Q: What is the starting design, and how does it sit on its target?

Target, a retrotransposon gag domain-containing protein from Nymphaea colorata: MLTRKLQLYHKQDKHVIEYVSGFKAICDELAAIEKPLGDNDKVFWLVNGLGPRYELFMTSILKLPVPSYLDVVSLLQGHEKIKDLHAGETRLNNQMAFFTQ

Starting antibody Fv: VH: QVQLVQSGAEVKKPGASVKVSCKASGYTFTSYYIHWVRQAPGQGLEWMGYIFPRYAFSKYNEKFRGKATMTSDTSASTAYMELSSLRSDDTAVYYCARGSGGTPGLAYWGQGTTVTVSS VL: DIVMTQSPSTLSASVGDRVTITCKASQDIDDYVAWYQQKPGKAPKLLISDASSLQSGVPSRFSGSGSGTEFTLTISSLQPDDFATYFCQQYEDWPLTFGQGTKLEIK

Predicted starting complex, target first:
Amino acid sequence: MLTRKLQLYHKQDKHVIEYVSGFKAICDELAAIEKPLGDNDKVFWLVNGLGPRYELFMTSILKLPVPSYLDVVSLLQGHEKIKDLHAGETRLNNQMAFFTQ
Amino acid sequence: QVQLVQSGAEVKKPGASVKVSCKASGYTFTSYYIHWVRQAPGQGLEWMGYIFPRYAFSKYNEKFRGKATMTSDTSASTAYMELSSLRSDDTAVYYCARGSGGTPGLAYWGQGTTVTVSS
Amino acid sequence: DIVMTQSPSTLSASVGDRVTITCKASQDIDDYVAWYQQKPGKAPKLLISDASSLQSGVPSRFSGSGSGTEFTLTISSLQPDDFATYFCQQYEDWPLTFGQGTKLEIK
Repeated sequence: MLTRKLQLYHKQDKHVIEYVSGFKAICDELAAIEKPLGDNDKVFWLVNGLGPRYELFMTSILKLPVPSYLDVVSLLQGHEKIKDLHAGETRLNNQMAFFTQ
Repeated sequence: QVQLVQSGAEVKKPGASVKVSCKASGYTFTSYYIHWVRQAPGQGLEWMGYIFPRYAFSKYNEKFRGKATMTSDTSASTAYMELSSLRSDDTAVYYCARGSGGTPGLAYWGQGTTVTVSS
Repeated sequence: DIVMTQSPSTLSASVGDRVTITCKASQDIDDYVAWYQQKPGKAPKLLISDASSLQSGVPSRFSGSGSGTEFTLTISSLQPDDFATYFCQQYEDWPLTFGQGTKLEIK
């Protein structure tokens, strides 16, 4: 069930810190049964669990070259911080510029 | 110009399988999700799941887990959906679709593949 | 699963009329709503995303509004090309879900 647990893990209303912490716990469980995720696989699964409203963020992250897992965690935290500071269309435009540079 | 071109209509007996294809062009196939949506006759739209071709990873609506299998062939820029153990209530039009890449929403759709299951 | 409930199921109207179609979500989905138009035998066409953002190439007589749990699609002056079925769709959470549809018919 660990693979299904990973596939069903998603952020929903969690703050990004809680989401990343829970994701790390699943990764640690996989490592304990000798099926550790590589860095690129961590990136994929982390962004996959974000939810459909993050499709633009996910698309930008998953284009080659894929950033490291730690960089993606930082980008996600930055994405959420910018979103928290602003509402509306300006936030979306700034978010797009940030991730596409 | 983004295009999604699907395979032709299929008529199947109960218990059979069908594999629907969705050939993509006009963009980098491996960089975008391909969603599958069905529409039963006279009914609304129902999301079945997606595939992300670069990693061959799929997420399914739980309703279709075990019924549908989503795969892709990156060398052919083609996504596939296989339906197993067909029943009459699997009769529907099946669409593949892709998001816009700039705003959320399914901006690009295949023409649909009609699958008819009759006893 | 988030349930999207559209009303009305069928709407009869004349060319030139202003029409409004509503969609109610079973939970707060912020503005994560898309609207689609579908004509018989054709795939859906994306009209609006993020509740109110009009897609490129969609006529300005189409508009969307709402947030939270209630959303509307408005056509300010119906044209003959607008008689179709309309669907709302949420993308707040998996699985993606659609409203049951509103058929807009000529009166």

A: All structures and binding effects here are computed predictions, however plausible, and none is measured. Numbering is sequential along each chain; antibody residues are marked heavy or light, and unmarked residues are the target's.

Heavy-chain aromatics lie against F44, N48, M58 and L62, while light CDR3 gathers around G51, P52 and R53.

Q: What is the verdict on light L96F, in CDR3?

A: Unfavourable; predicted binding goes down. The leucine rests against P52. A ring may be too bulky there, but this design has no reliably modelled pose to confirm that.

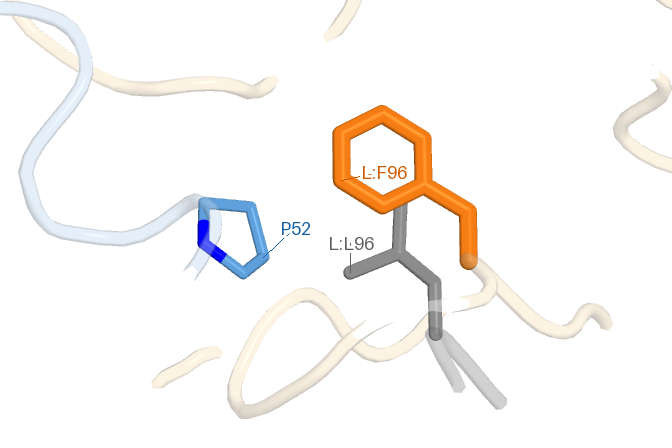
Light L96F beside P52, with the old side chain gray, the new one orange and the target blue. The close-ups each come from a single predicted structure, whose polar contacts are dashed; the text goes by what most predictions agree on, which may be fewer bonds.

Q: Is light Y32F, in CDR1, stronger or weaker than the start?

A: Neither; it is predicted to be about on par. Removing the hydroxyl costs a hydrogen bond to K83, but the ring touches both R53 and K83, so that bond seems dispensable.

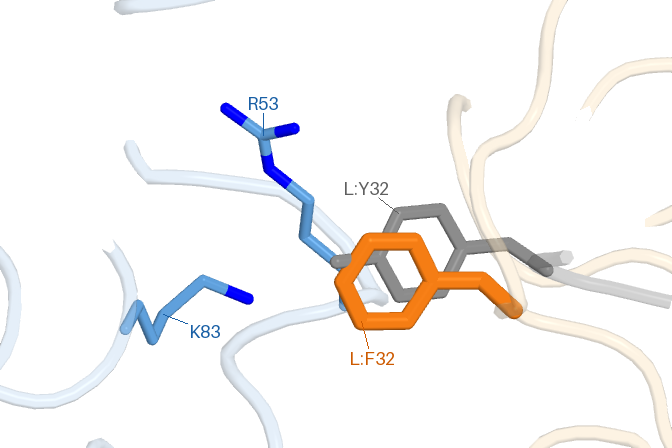
Light Y32F with R53 and K83.

Q: Does light E92Y, in CDR3, improve or worsen binding?

A: It improves predicted binding and becomes the reference, the design that subsequent mutations build on. The glutamate forms a salt bridge with R53 but sits near the negatively charged D13. Tyrosine lies against R53 and keeps the backbone hydrogen bond to it, probably gaining by adding packing and removing repulsion.

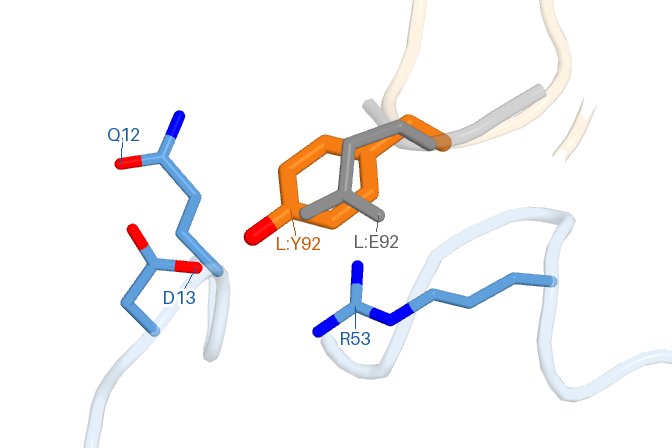
Light E92Y with Q12, D13 and R53.

Q: How would you judge heavy K59H, in CDR2?

A: Favourable; modelled binding rises, and it joins the reference. Lysine only grazes Q7, H10 and N48, whereas histidine packs and hydrogen-bonds with N48. A compact polar side chain seems to suit that amide.

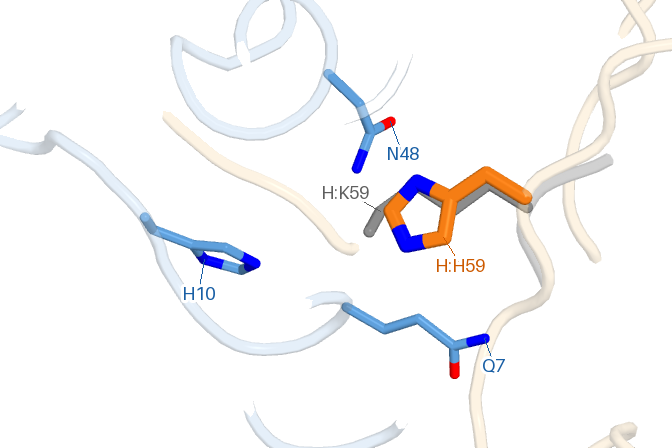
Heavy K59H with Q7, H10 and N48.

Q: Does light Y91F, in CDR3, make a stronger or weaker binder?

A: Weaker, by prediction, so tyrosine stays. Both rings touch P52, and both residues make a backbone-to-backbone hydrogen bond with R53. These contacts do not explain the drop.

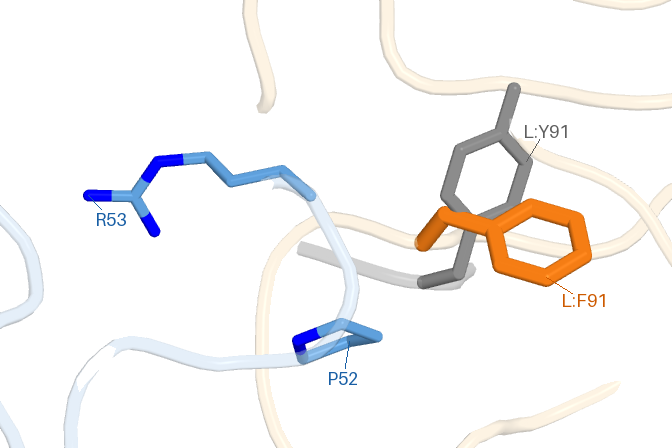
Light Y91F with P52 and R53.

Q: Does heavy G99I, in CDR3, help or hurt?

A: It helps computed binding and is carried forward. Glycine hardly reaches E55, while isoleucine packs against E55 and L56, plausibly filling a gap beside that helix. Heavy H35 also gains a hydrogen bond to E55.

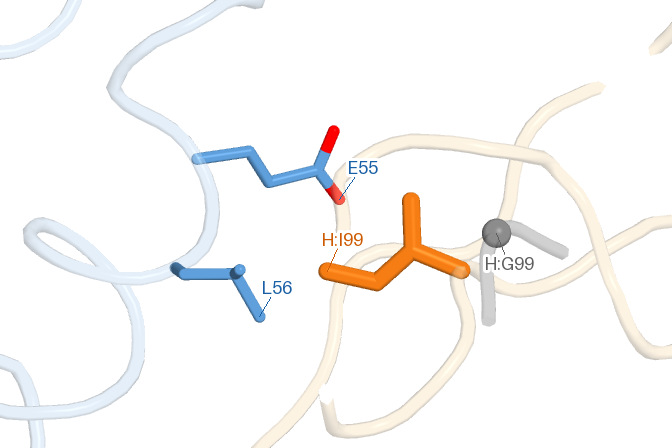
Heavy G99I with E55 and L56.

Q: What is the verdict on heavy H59K together with light Y92E?

A: Unfavourable; expected binding falls, and the reference stands. Lysine keeps a hydrogen bond to N48 but loses the packing. In this reference, light Y92 touches Q12 and R53 and hydrogen-bonds with R53 and the D13 backbone; glutamate trades all that for a salt bridge to R53. This design alone cannot apportion the loss.

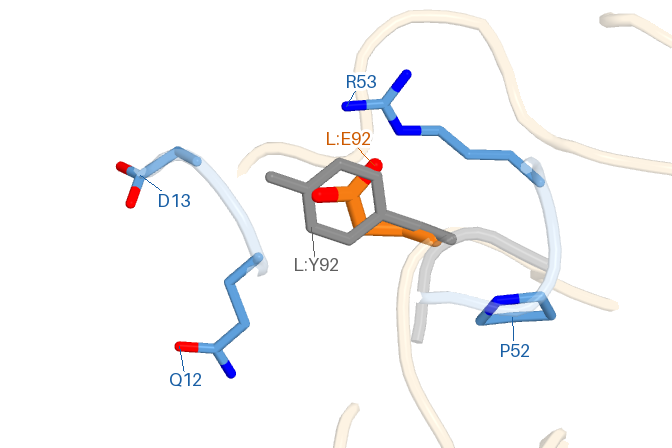
Light Y92E with Q12, D13, P52 and R53.

Q: Is light W94Y, in CDR3, stronger or weaker than the reference?

A: Weaker in the predictions. Tyrosine still covers G51 and P52 but lacks tryptophan's hydrogen bond to the N48 backbone. The indole probably supplies both a broad surface and a well-placed donor.

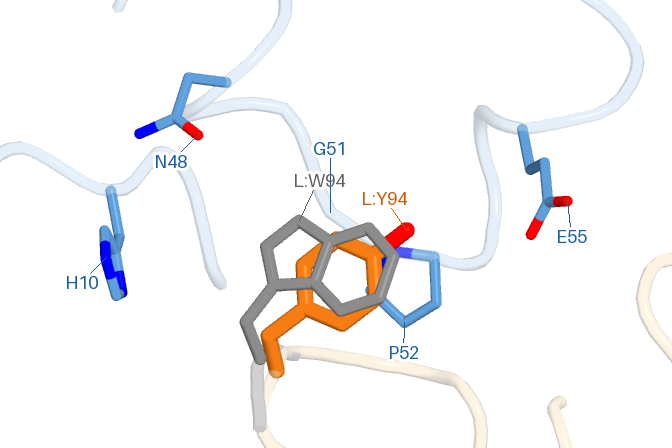
Light W94Y with N48, G51 and P52.

Q: Does light Y91V improve or worsen binding?

A: Neither; it is predicted to be neutral and is not kept. Valine gives up the ring's packing against P52 and R53 but retains the backbone bond to R53, suggesting that the ring is optional.

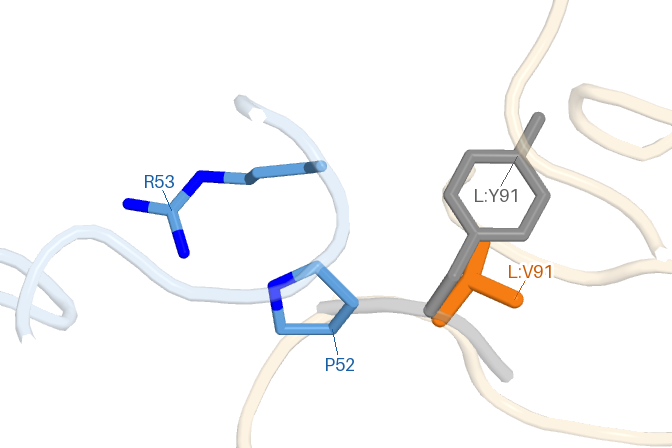
Light Y91V with P52 and R53.

Q: How would you judge light Y32A?

A: Neutral; computed binding is flat, so the reference is unchanged. Alanine still touches R53, and light D30 gains a salt bridge to that arginine, which may offset losing the ring.

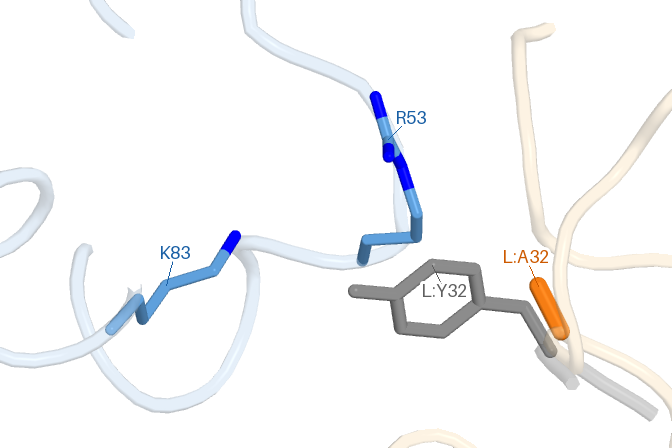
Light Y32A with R53 and K83.

Q: Is light Y92E on its own stronger or weaker?

A: It is predicted to be weaker. The R53 salt bridge again replaces tyrosine's packing and hydrogen bonds. With the mutation isolated, a neutral aromatic looks better suited than an acid to this spot between D13 and R53.

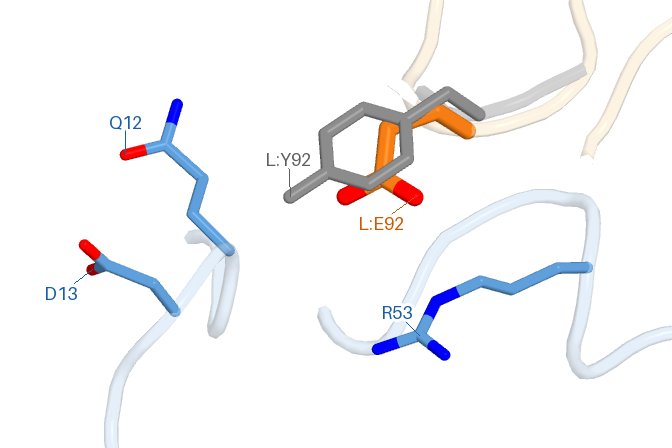
Light Y92E with Q12, D13 and R53.

Q: Does heavy Y55H, in CDR2, help or hurt when paired with light Y91G?

A: Neither; the pair is modelled as neutral and is not adopted. Histidine keeps the contacts with F44, L64 and V66, adding packing against L62 and a hydrogen bond to its backbone. Glycine loses the ring's contacts but preserves the backbone bond to R53. The effects could cancel, or both be small.

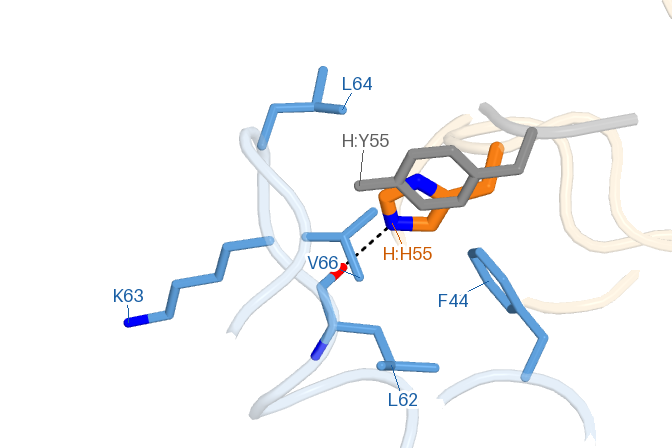
Heavy Y55H with F44, L62, K63, L64 and V66.

Q: What is the verdict on heavy Y33F, in CDR1, with heavy H59N?

A: Favourable; predicted binding goes up, and both enter the reference. Phenylalanine lies against E55, M58 and T59 as tyrosine does, and asparagine engages N48 as histidine does. Light W94 gains another hydrogen bond to N48, which may contribute, but neither mutation can be credited separately.

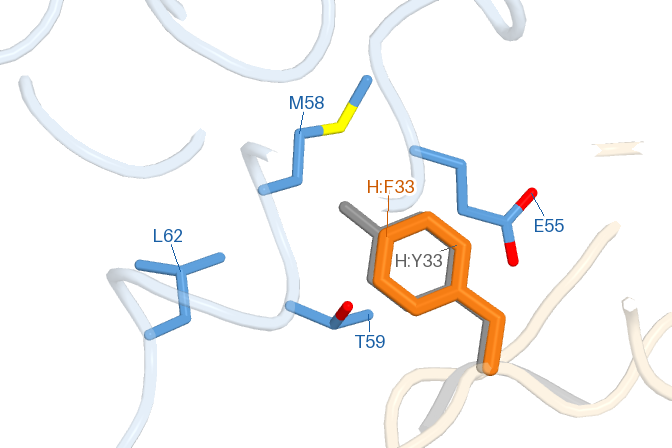
Heavy Y33F with E55, M58, T59 and L62.

Q: Is heavy N59K plus light Y92E stronger or weaker than that?

A: Weaker, as computed. Lysine only brushes N48, where asparagine packs and hydrogen-bonds, and heavy Y50 loses its bond to N48 too. Glutamate again exchanges tyrosine's contacts for a salt bridge. Either change, or both, could be responsible.

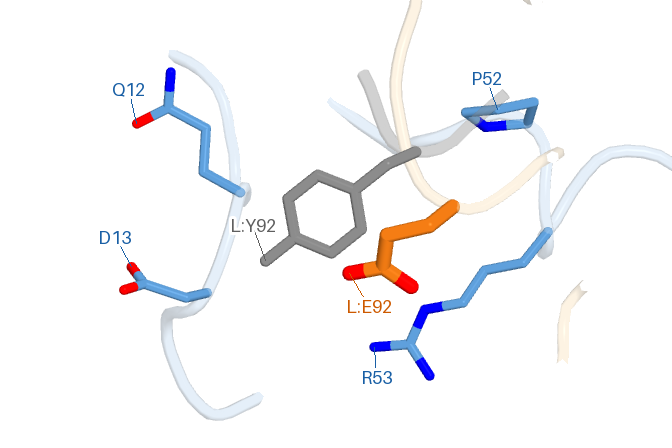
Light Y92E with Q12, D13, P52 and R53.

Q: Does heavy F33K improve or worsen binding?

A: It worsens predicted binding. Lysine still touches E55 and M58 and gains a salt bridge to E55, but it loses T59, and heavy H35 loses its bond to E55. The charge pair apparently cannot replace a ring lying along this helix.

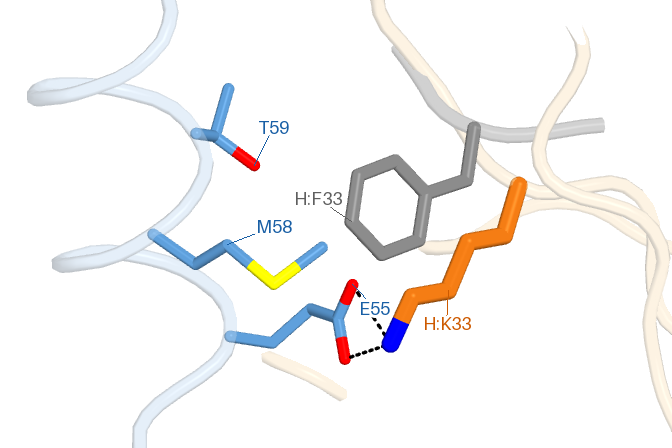
Heavy F33K with E55, M58 and T59.

Q: How would you judge heavy F33H?

A: Unfavourable; modelled binding drops, so phenylalanine stays. Histidine keeps E55 and M58 but also misses T59, and some contacts with N48 disappear elsewhere. Its ring may be too small or too polar for this surface.

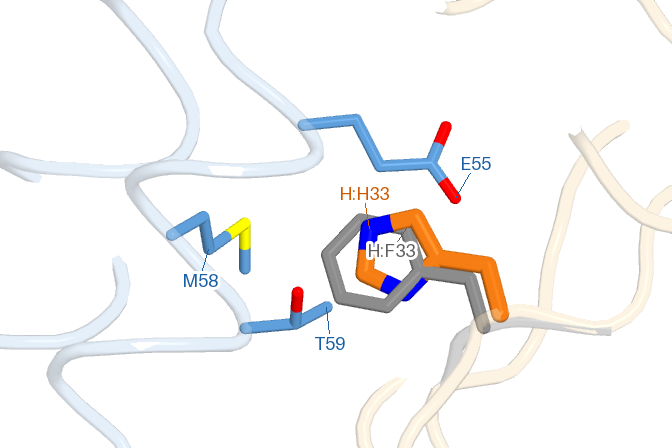
Heavy F33H with E55, M58 and T59.

Q: Is light Y91A stronger or weaker than the reference?

A: Neither; expected binding is about level, and tyrosine remains. Packing against P52 and R53 goes while the backbone bond to R53 survives, again suggesting that the main chain matters more here.

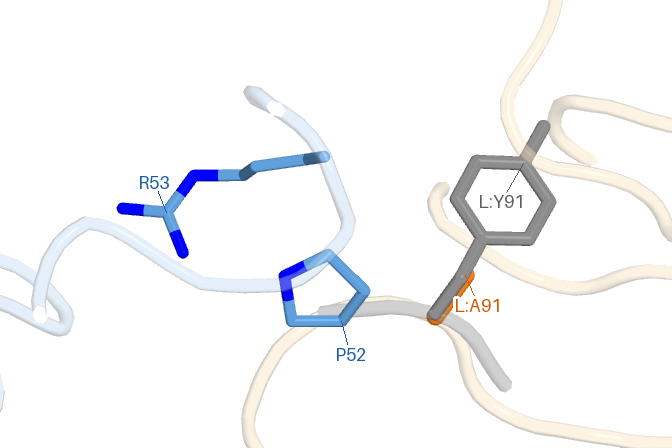
Light Y91A with P52 and R53.

Q: Which design comes out best overall?

A: The one carrying heavy Y33F, K59N and G99I with light E92Y. It is predicted to bind far better than the start, with a confidently modelled interface.

Its sequence: VH: QVQLVQSGAEVKKPGASVKVSCKASGYTFTSYFIHWVRQAPGQGLEWMGYIFPRYAFSNYNEKFRGKATMTSDTSASTAYMELSSLRSDDTAVYYCARISGGTPGLAYWGQGTTVTVSS VL: DIVMTQSPSTLSASVGDRVTITCKASQDIDDYVAWYQQKPGKAPKLLISDASSLQSGVPSRFSGSGSGTEFTLTISSLQPDDFATYFCQQYYDWPLTFGQGTKLEIK

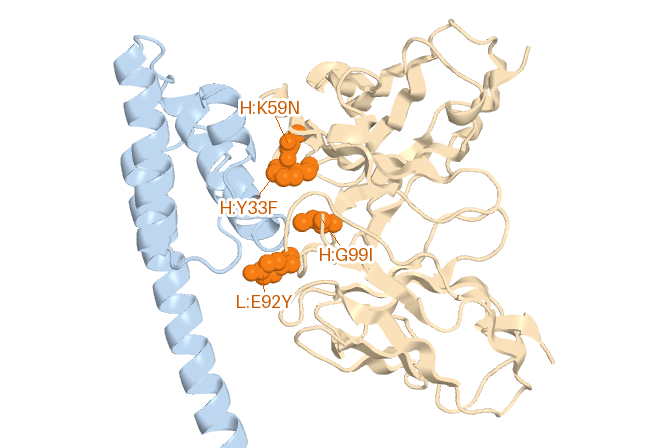
The final complex, with the target pale blue, the binder pale orange and side chains that differ from the start as orange spheres.

Q: What does this target want from a binder?

A: The predictions favour nonpolar packing along the helix from E55 to T59, supplied by heavy F33 and heavy I99, and a tyrosine at light 92 spanning Q12, D13 and R53. Around N48 they favour a compact hydrogen-bonding residue at heavy 59, asparagine or histidine, alongside heavy Y50 and light W94. Light W94 and light L96 cover P52, while heavy CDR2 aromatics cover F44, W45 and L62.

Light 32 and light 91 tolerate small side chains, with the latter's backbone bond to R53 preserved, although phenylalanine at light 91 fares worse for unclear reasons. The predictions also argue against tyrosine at light 94, phenylalanine at light 96, histidine at heavy 33 and lysine at heavy 59. Nor do they favour trading an aromatic ring for a salt bridge, whether through glutamate at light 92 or lysine at heavy 33.